Researcher: The target is an amino-acid N-acetyltransferase from Methanohalophilus.

Target sequence: MHLTQDITICQAAPDDRATIDSLLSTYFLDGEDLDTGDFLLARVDDKIVGTVAFVRDNIEELHSVAVHPSFRKKGIGALLVSSALDLSLSSAVYARTTATSFFRKSGFIEVILPSREELWDDCAYCEYLENCSQHVMVWRRE

Starting nanobody, numbered sequentially along its chain: QVQLQESGGGLVQAGGSLRLSCAASGSVSNIRTMGWYRQAPGKQREFVAISTARVLIYAGSVKGRFTISRDNAKNTVYLQMNSLEPEDTAVYYCNVAQGSSHYWGQGTQVTVSA

Predicted starting complex, target first:
Amino acid sequence: MHLTQDITICQAAPDDRATIDSLLSTYFLDGEDLDTGDFLLARVDDKIVGTVAFVRDNIEELHSVAVHPSFRKKGIGALLVSSALDLSLSSAVYARTTATSFFRKSGFIEVILPSREELWDDCAYCEYLENCSQHVMVWRRE
Amino acid sequence: QVQLQESGGGLVQAGGSLRLSCAASGSVSNIRTMGWYRQAPGKQREFVAISTARVLIYAGSVKGRFTISRDNAKNTVYLQMNSLEPEDTAVYYCNVAQGSSHYWGQGTQVTVSA
Repeated sequence: MHLTQDITICQAAPDDRATIDSLLSTYFLDGEDLDTGDFLLARVDDKIVGTVAFVRDNIEELHSVAVHPSFRKKGIGALLVSSALDLSLSSAVYARTTATSFFRKSGFIEVILPSREELWDDCAYCEYLENCSQHVMVWRRE
Repeated sequence: QVQLQESGGGLVQAGGSLRLSCAASGSVSNIRTMGWYRQAPGKQREFVAISTARVLIYAGSVKGRFTISRDNAKNTVYLQMNSLEPEDTAVYYCNVAQGSSHYWGQGTQVTVSA
């Protein structure tokens, strides 16, 4: 009994950018450096109700999970994350986040990296590197 | 050891339809996902559609035109491609995930003429 007709997942198309930006702004998130094609979208009755950015570069990383306020607590954020993990071609997916409890419920584990600036260029030039509030979390396929 | 055999590619005029299939054989227990990617000349391989245990996920460019389906008894995934456009011209690859391993087919050429 799978009810996928109520929630559908798809990769964003260029025309979706304005709606993505509106969702991100609800959470005071900025997707300016993220390619539109890196977003997955959740839709209910053709309305975009959630998004996650899934960057598939040298390191696969989740960013910017945002769910429309009227559609929260329906498992949409978790579905977006699990859908991104199903698209992953690697054995590990990372997140840099302050929302550790959400990602822990999705199977991510917090890790301490000795030199995160060697993995991410934005950390290498960040003035807050030694006092950063974001946690590094990883999901590993067994 | 999972082996994949794609079929169904070919030449079709714009607006036409094709149905791809991909049969998995060998050690096929516990296949997690089955899906389709494509690669046009000079471009990176891109996601088209994937069937997971919970949902079907489509690339934005093919939503509404392509339909993925899966026959678990035959370990076979299908891609019904309708309303084909010249931009859909590519080699289409089957992908199967089993645990953390990904298996790829040899590819089948789809060519859509104007």

Modeller: All structures and outcomes here are computed predictions, not measurements.

Researcher: What do Arg32Trp in the binder's CDR1 and Ala59His in CDR2 do?

Modeller: They are expected to hurt badly. Arg32 lies against target Arg141 despite their like charges, and Ala59 grazes target Gln11. The candidate has no reliable pose, so the cause is unclear.

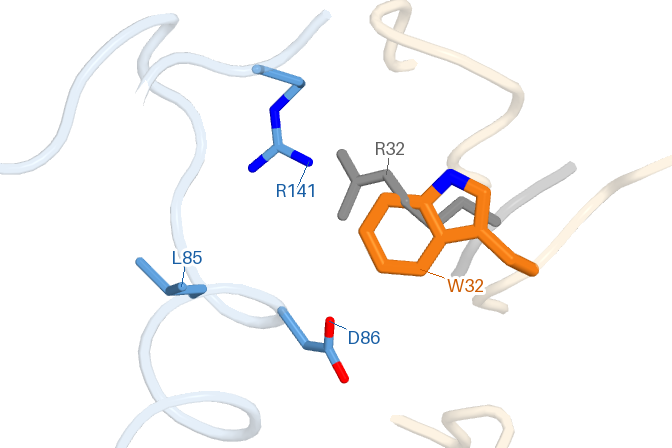
Arg32Trp near target Asp86 and Arg141, with the old side chain gray, the new one orange and target residues blue. In every panel, a dashed line is a polar contact in that particular model; a bond that most other predictions lack is treated as absent in the text.

Researcher: What about Ala97Gly and Ser101Arg in CDR3?

Modeller: This candidate is predicted to bind more tightly and becomes the template, the design that further substitutions build on. Neither position touches the target steadily, before or after, so contacts don't explain the gain.

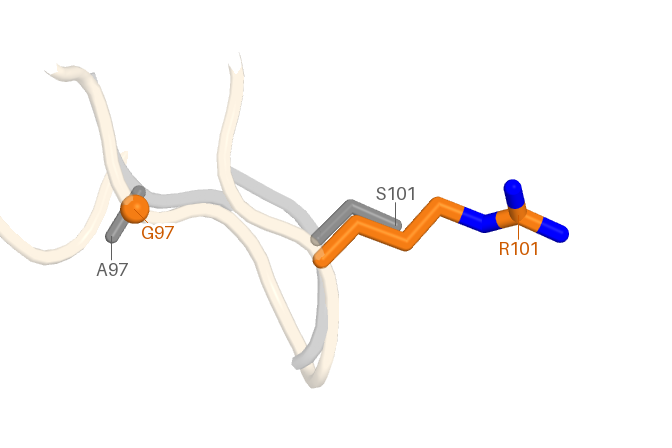
Ala97Gly and Ser101Arg, with no target residue close enough to draw.

Researcher: And Ile57Val in CDR2 with Gly99Arg in CDR3?

Modeller: Much weaker binding is predicted. Ile57 touches target Ile9 and Ser83, while the shorter valine keeps only Ile9. Arg99 reaches target Glu142, where glycine only brushed Arg141, but binder Tyr37 loses target Leu89. Reduced packing may be the cost.

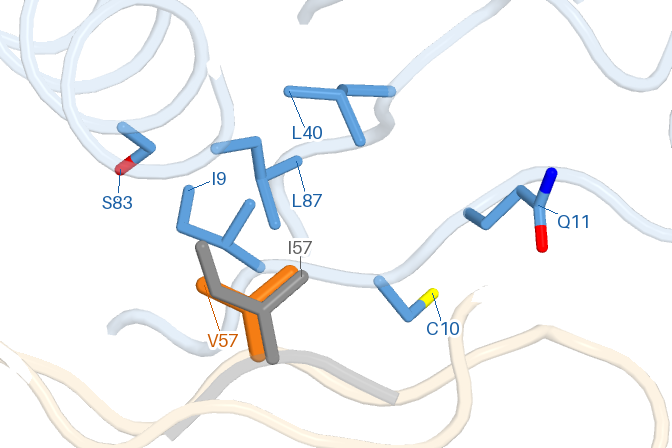
Ile57Val with target Ile9, Ser83 and Leu87.

Researcher: How do Leu56Thr and Tyr58His in CDR2 fare?

Modeller: They are expected to help, and both enter the template. Position 56 still just brushes target Ile9, and position 58 keeps its backbone hydrogen bond to target Gln11. Neighbouring Ile57 gains target Cys10, so the benefit may be indirect.

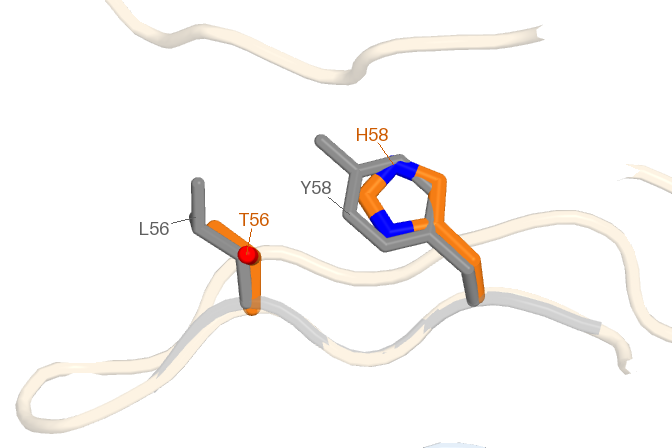
Tyr58His and Leu56Thr, with no target residue close enough to draw.

Researcher: Suppose we combine Ile57Met with His102Tyr in CDR3?

Modeller: That is predicted to bind far more weakly. Position 57 trades target Ile9, Cys10 and Ser83 for Gln11, Asp38 and Leu40, keeping Leu87. Tyr102 retains histidine's contacts with target Ser88 and Leu89 and adds a hydrogen bond to Arg141. However, the binder shifts, losing Phe47's contact with target Leu87 and the backbone pairing of His58 and Gly60 with target Gln11. The new contacts apparently don't compensate.

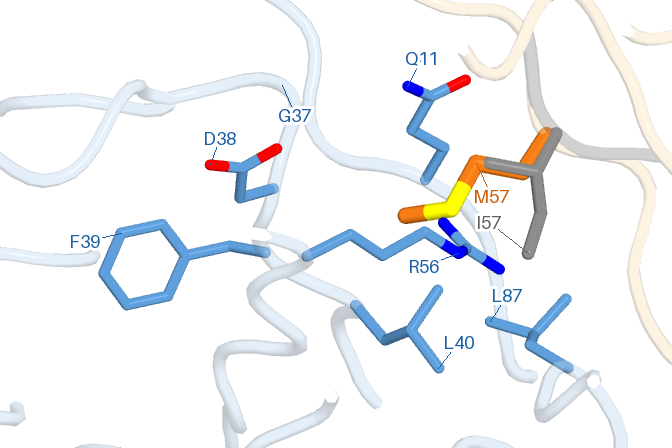
Ile57Met with target Gln11, Asp38, Leu40 and Leu87, the old binder laid onto the new pose.

Researcher: What happens with His58Gln and His102Leu?

Modeller: The pair is expected to hurt. Gln58 still bonds to target Gln11. Leu102 rests against target Leu89, Ser90 and Arg141, but its nonpolar side chain cannot replace histidine's hydrogen bond to the Ser88 backbone. The binder moves, giving Arg32 a salt bridge to target Asp86 while Phe47 loses target Leu87 and Ile57 loses target Ile9.

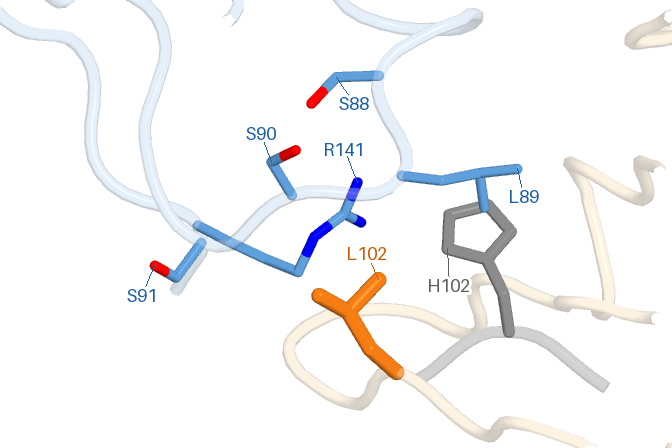
His102Leu with target Ser88, Leu89, Ser90 and Arg141.

Researcher: And Arg54Thr in CDR2 with Gly99Trp?

Modeller: Binding is predicted to weaken. Arg54 grazes target Ser82, whereas threonine makes no lasting contact. Trp99, like glycine, hardly meets target Arg141. These contacts explain little, though removing a positive charge near target Asp86 could matter.

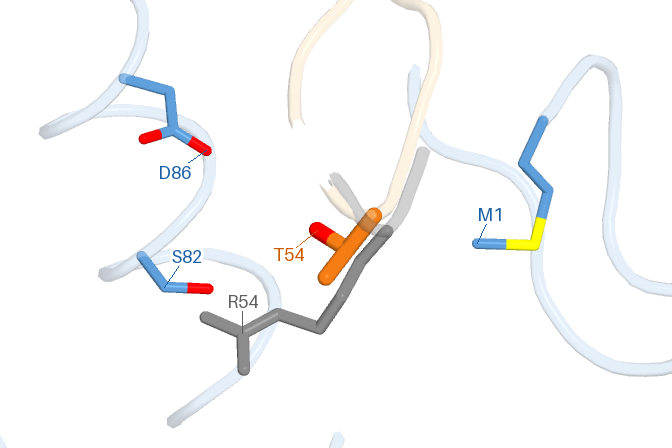
Arg54Thr with target Ser82 and Asp86.

Researcher: What about Thr52His in CDR2 and Ser100Met in CDR3?

Modeller: They are expected to hurt severely. Thr52 sits against target Asp86 and Ser100 against target Arg141. Larger side chains may not fit there, but no dependable pose emerges to show it.

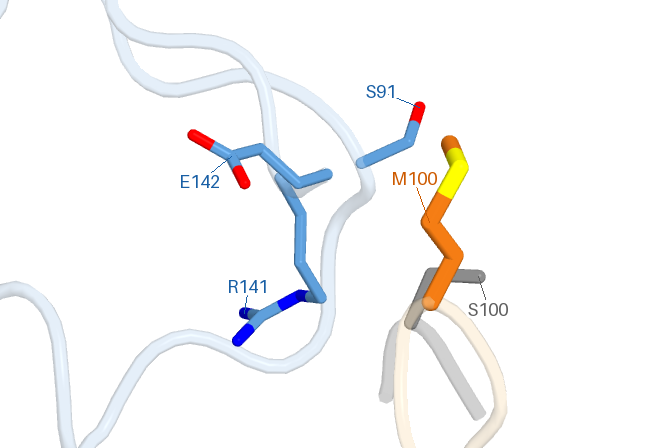
Ser100Met with target Ser91, Arg141 and Glu142.

Researcher: How about Thr33Ile in CDR1 with Ser100Tyr?

Modeller: Again, far weaker binding is predicted, with no trustworthy pose. Thr33 lies against target Asp86, whose charge may suit a hydroxyl better than isoleucine's hydrocarbon. Both candidates that enlarge Ser100 fare badly, though each carries another substitution.

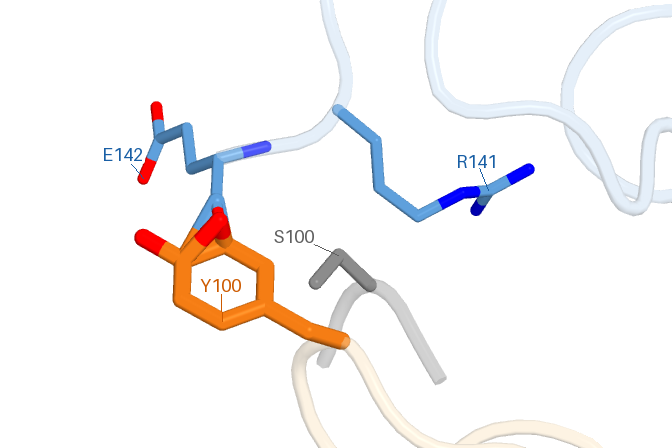
Ser100Tyr with target Arg141 and Glu142.

Researcher: What do Arg32Lys and His102Thr do?

Modeller: They are expected to hurt a great deal. Lysine keeps the charge but loses arginine's contact with target Arg141. Thr102 still touches target Leu89 but drops the bond to Ser88, perhaps being too short. The binder shifts, pulling Phe47 off target Leu87 and Ile57 off target Ile9 and Cys10.

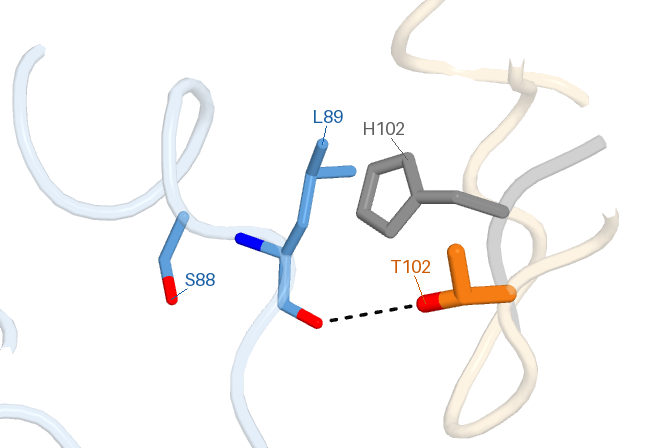
His102Thr with target Ser88 and Leu89.

Researcher: And Ile57Leu with His102Gln?

Modeller: Predicted binding is about unchanged, so the template stays. In a shifted pose, Leu57 exchanges isoleucine's contacts for target Gln11 and Arg56. Gln102 bonds to the backbone of target Leu89 instead of Ser88, and Arg32 gains bonds to the target backbone at Asp86 and Ser88. These may offset Phe47 and Ile50 leaving target Leu87, and His58 losing its backbone pairing.

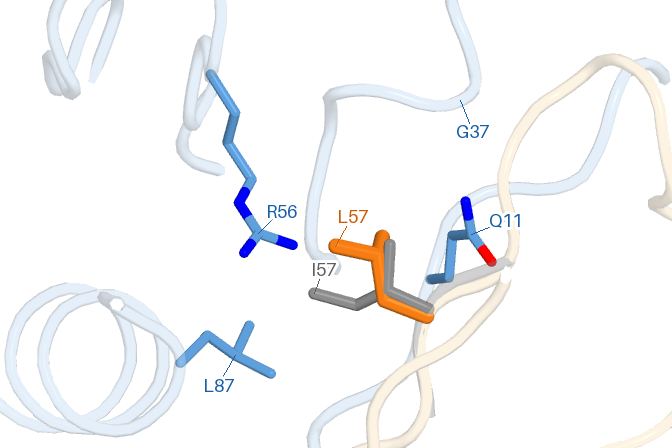
Ile57Leu with target Gln11, Arg56 and Leu87, the old binder laid onto the new pose.

Researcher: What comes of Thr56Gln and Ile57Tyr?

Modeller: The candidate is predicted to bind more tightly and becomes the template. Gln56 skims target Gln11 instead of Ile9. Tyr57 leaves target Ile9, Cys10 and Ser83, lies against Gln11, Leu40 and Leu87, and hydrogen-bonds to the Gly37 backbone. A ring tipped with a hydroxyl plausibly suits that mix of leucines and exposed backbone.

The pose shifts too: Val55 takes over target Ile9, Arg54 meets target Leu79, and Phe47 moves from target Leu87 to Arg56. His58 and Gly60 lose their backbone pairing with target Gln11, so that pairing seems dispensable.

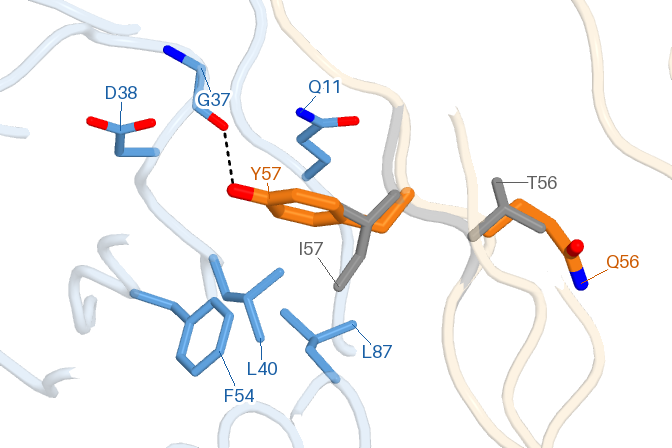
Ile57Tyr and Thr56Gln with target Gln11, Gly37, Leu40 and Leu87, the old binder laid onto the new pose.

Researcher: What if Tyr57Ile comes with His102Asn?

Modeller: Little change is expected, and the template stands. Isoleucine keeps tyrosine's packing but not its bond to target Gly37. Asn102, like histidine in this pose, bonds to the target's Leu89 backbone. Arg32 gains bonds to the target backbone at Asp86 and Ser88, possibly making up the difference.

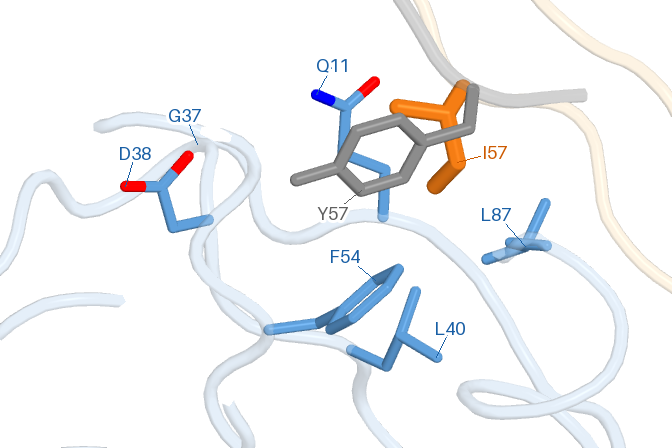
Tyr57Ile with target Gln11, Gly37, Leu40 and Leu87.

Researcher: And Val55Ser with Tyr57Asn?

Modeller: This candidate is predicted to bind much more weakly, and its pose is uncertain. Val55 covers target Ile9, and Tyr57 covers target Leu40 and Leu87. Small polar replacements probably serve these hydrophobic partners poorly.

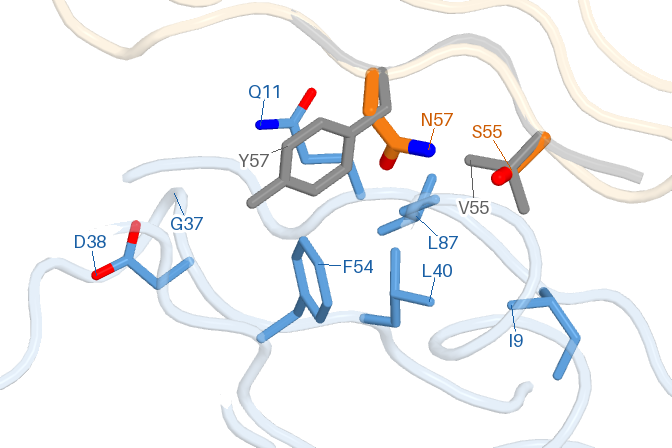
Tyr57Asn and Val55Ser with target Ile9, Leu40 and Leu87, the variant laid onto the earlier design's pose.

Researcher: How does Ala53Arg in CDR2 do with Tyr57Ile?

Modeller: The combination is expected to hurt. Position 53 has no stable contact either way. Ile57 gives up tyrosine's contacts for target Ile9 and Cys10, while Phe47, Arg54 and Lys63 lose target Arg56, Leu79 and Gln11, respectively.

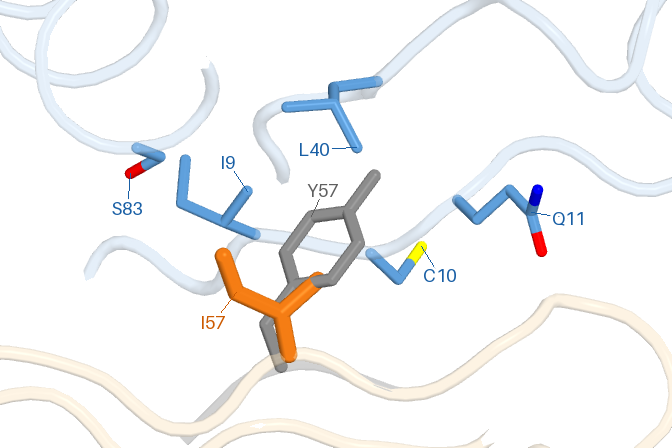
Tyr57Ile with target Ile9, Cys10, Gln11 and Leu40.

Researcher: And Ser29Asp in CDR1 with Tyr57Ile?

Modeller: Weaker binding is predicted. Position 29 makes no steady contact before or after. The binder shifts, returning Ile57 to target Ile9, Cys10, Ser83 and Leu87, without the Gly37 bond, and bringing Lys63 near the like-charged target Arg43. Tyrosine may help hold the newer pose, although isoleucine keeps similar packing when paired with Asn102.

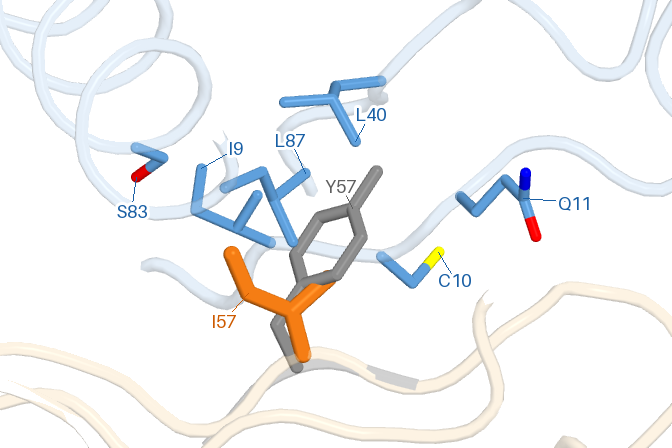
Tyr57Ile with target Ile9, Cys10, Ser83 and Leu87, the old binder laid onto the new pose.

Researcher: Which design comes out best overall?

Modeller: The template carrying Leu56Gln, Ile57Tyr, Tyr58His, Ala97Gly and Ser101Arg. It is predicted to bind far more tightly than the starting nanobody, with a confidently modelled interface.

Final sequence: QVQLQESGGGLVQAGGSLRLSCAASGSVSNIRTMGWYRQAPGKQREFVAISTARVQYHAGSVKGRFTISRDNAKNTVYLQMNSLEPEDTAVYYCNVGQGSRHYWGQGTQVTVSA

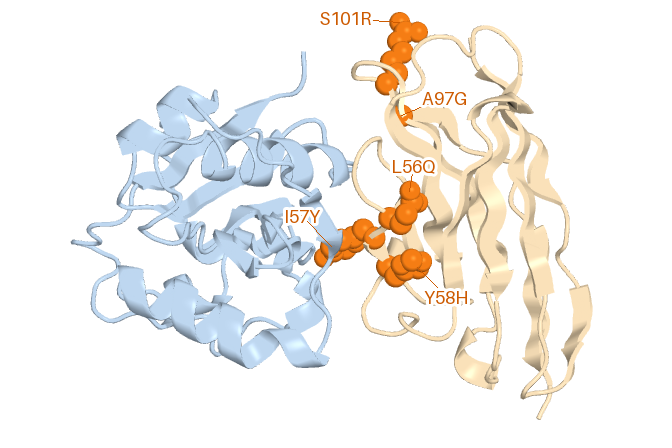
The whole final complex, target pale blue and binder pale orange, with side chains that differ from the start as orange spheres.

Researcher: What does this target want from a binder?

Modeller: The predictions favor hydrophobic cover from CDR2: Val55 on target Ile9, Ile50 on target Leu87, and Tyr57 across target Leu40 and Leu87, bonding to Gly37. Along the target's helix, Arg54 hydrogen-bonds to Ser82 and Ser83 and forms a salt bridge with Asp86, which Thr52 also touches.

Framework Tyr37 and Trp104 join His102 around target Leu89. Position 102 seems to need a polar side chain that reaches the target backbone, as histidine, glutamine or asparagine does. Beside target Arg141, the predictions favor keeping Arg32 and a small Ser100.

They discourage small polar residues at 55 and 57 together, bulk at 52 or 100, and leucine, threonine or tyrosine at 102. Since every substitution comes paired with another, these preferences remain inferences.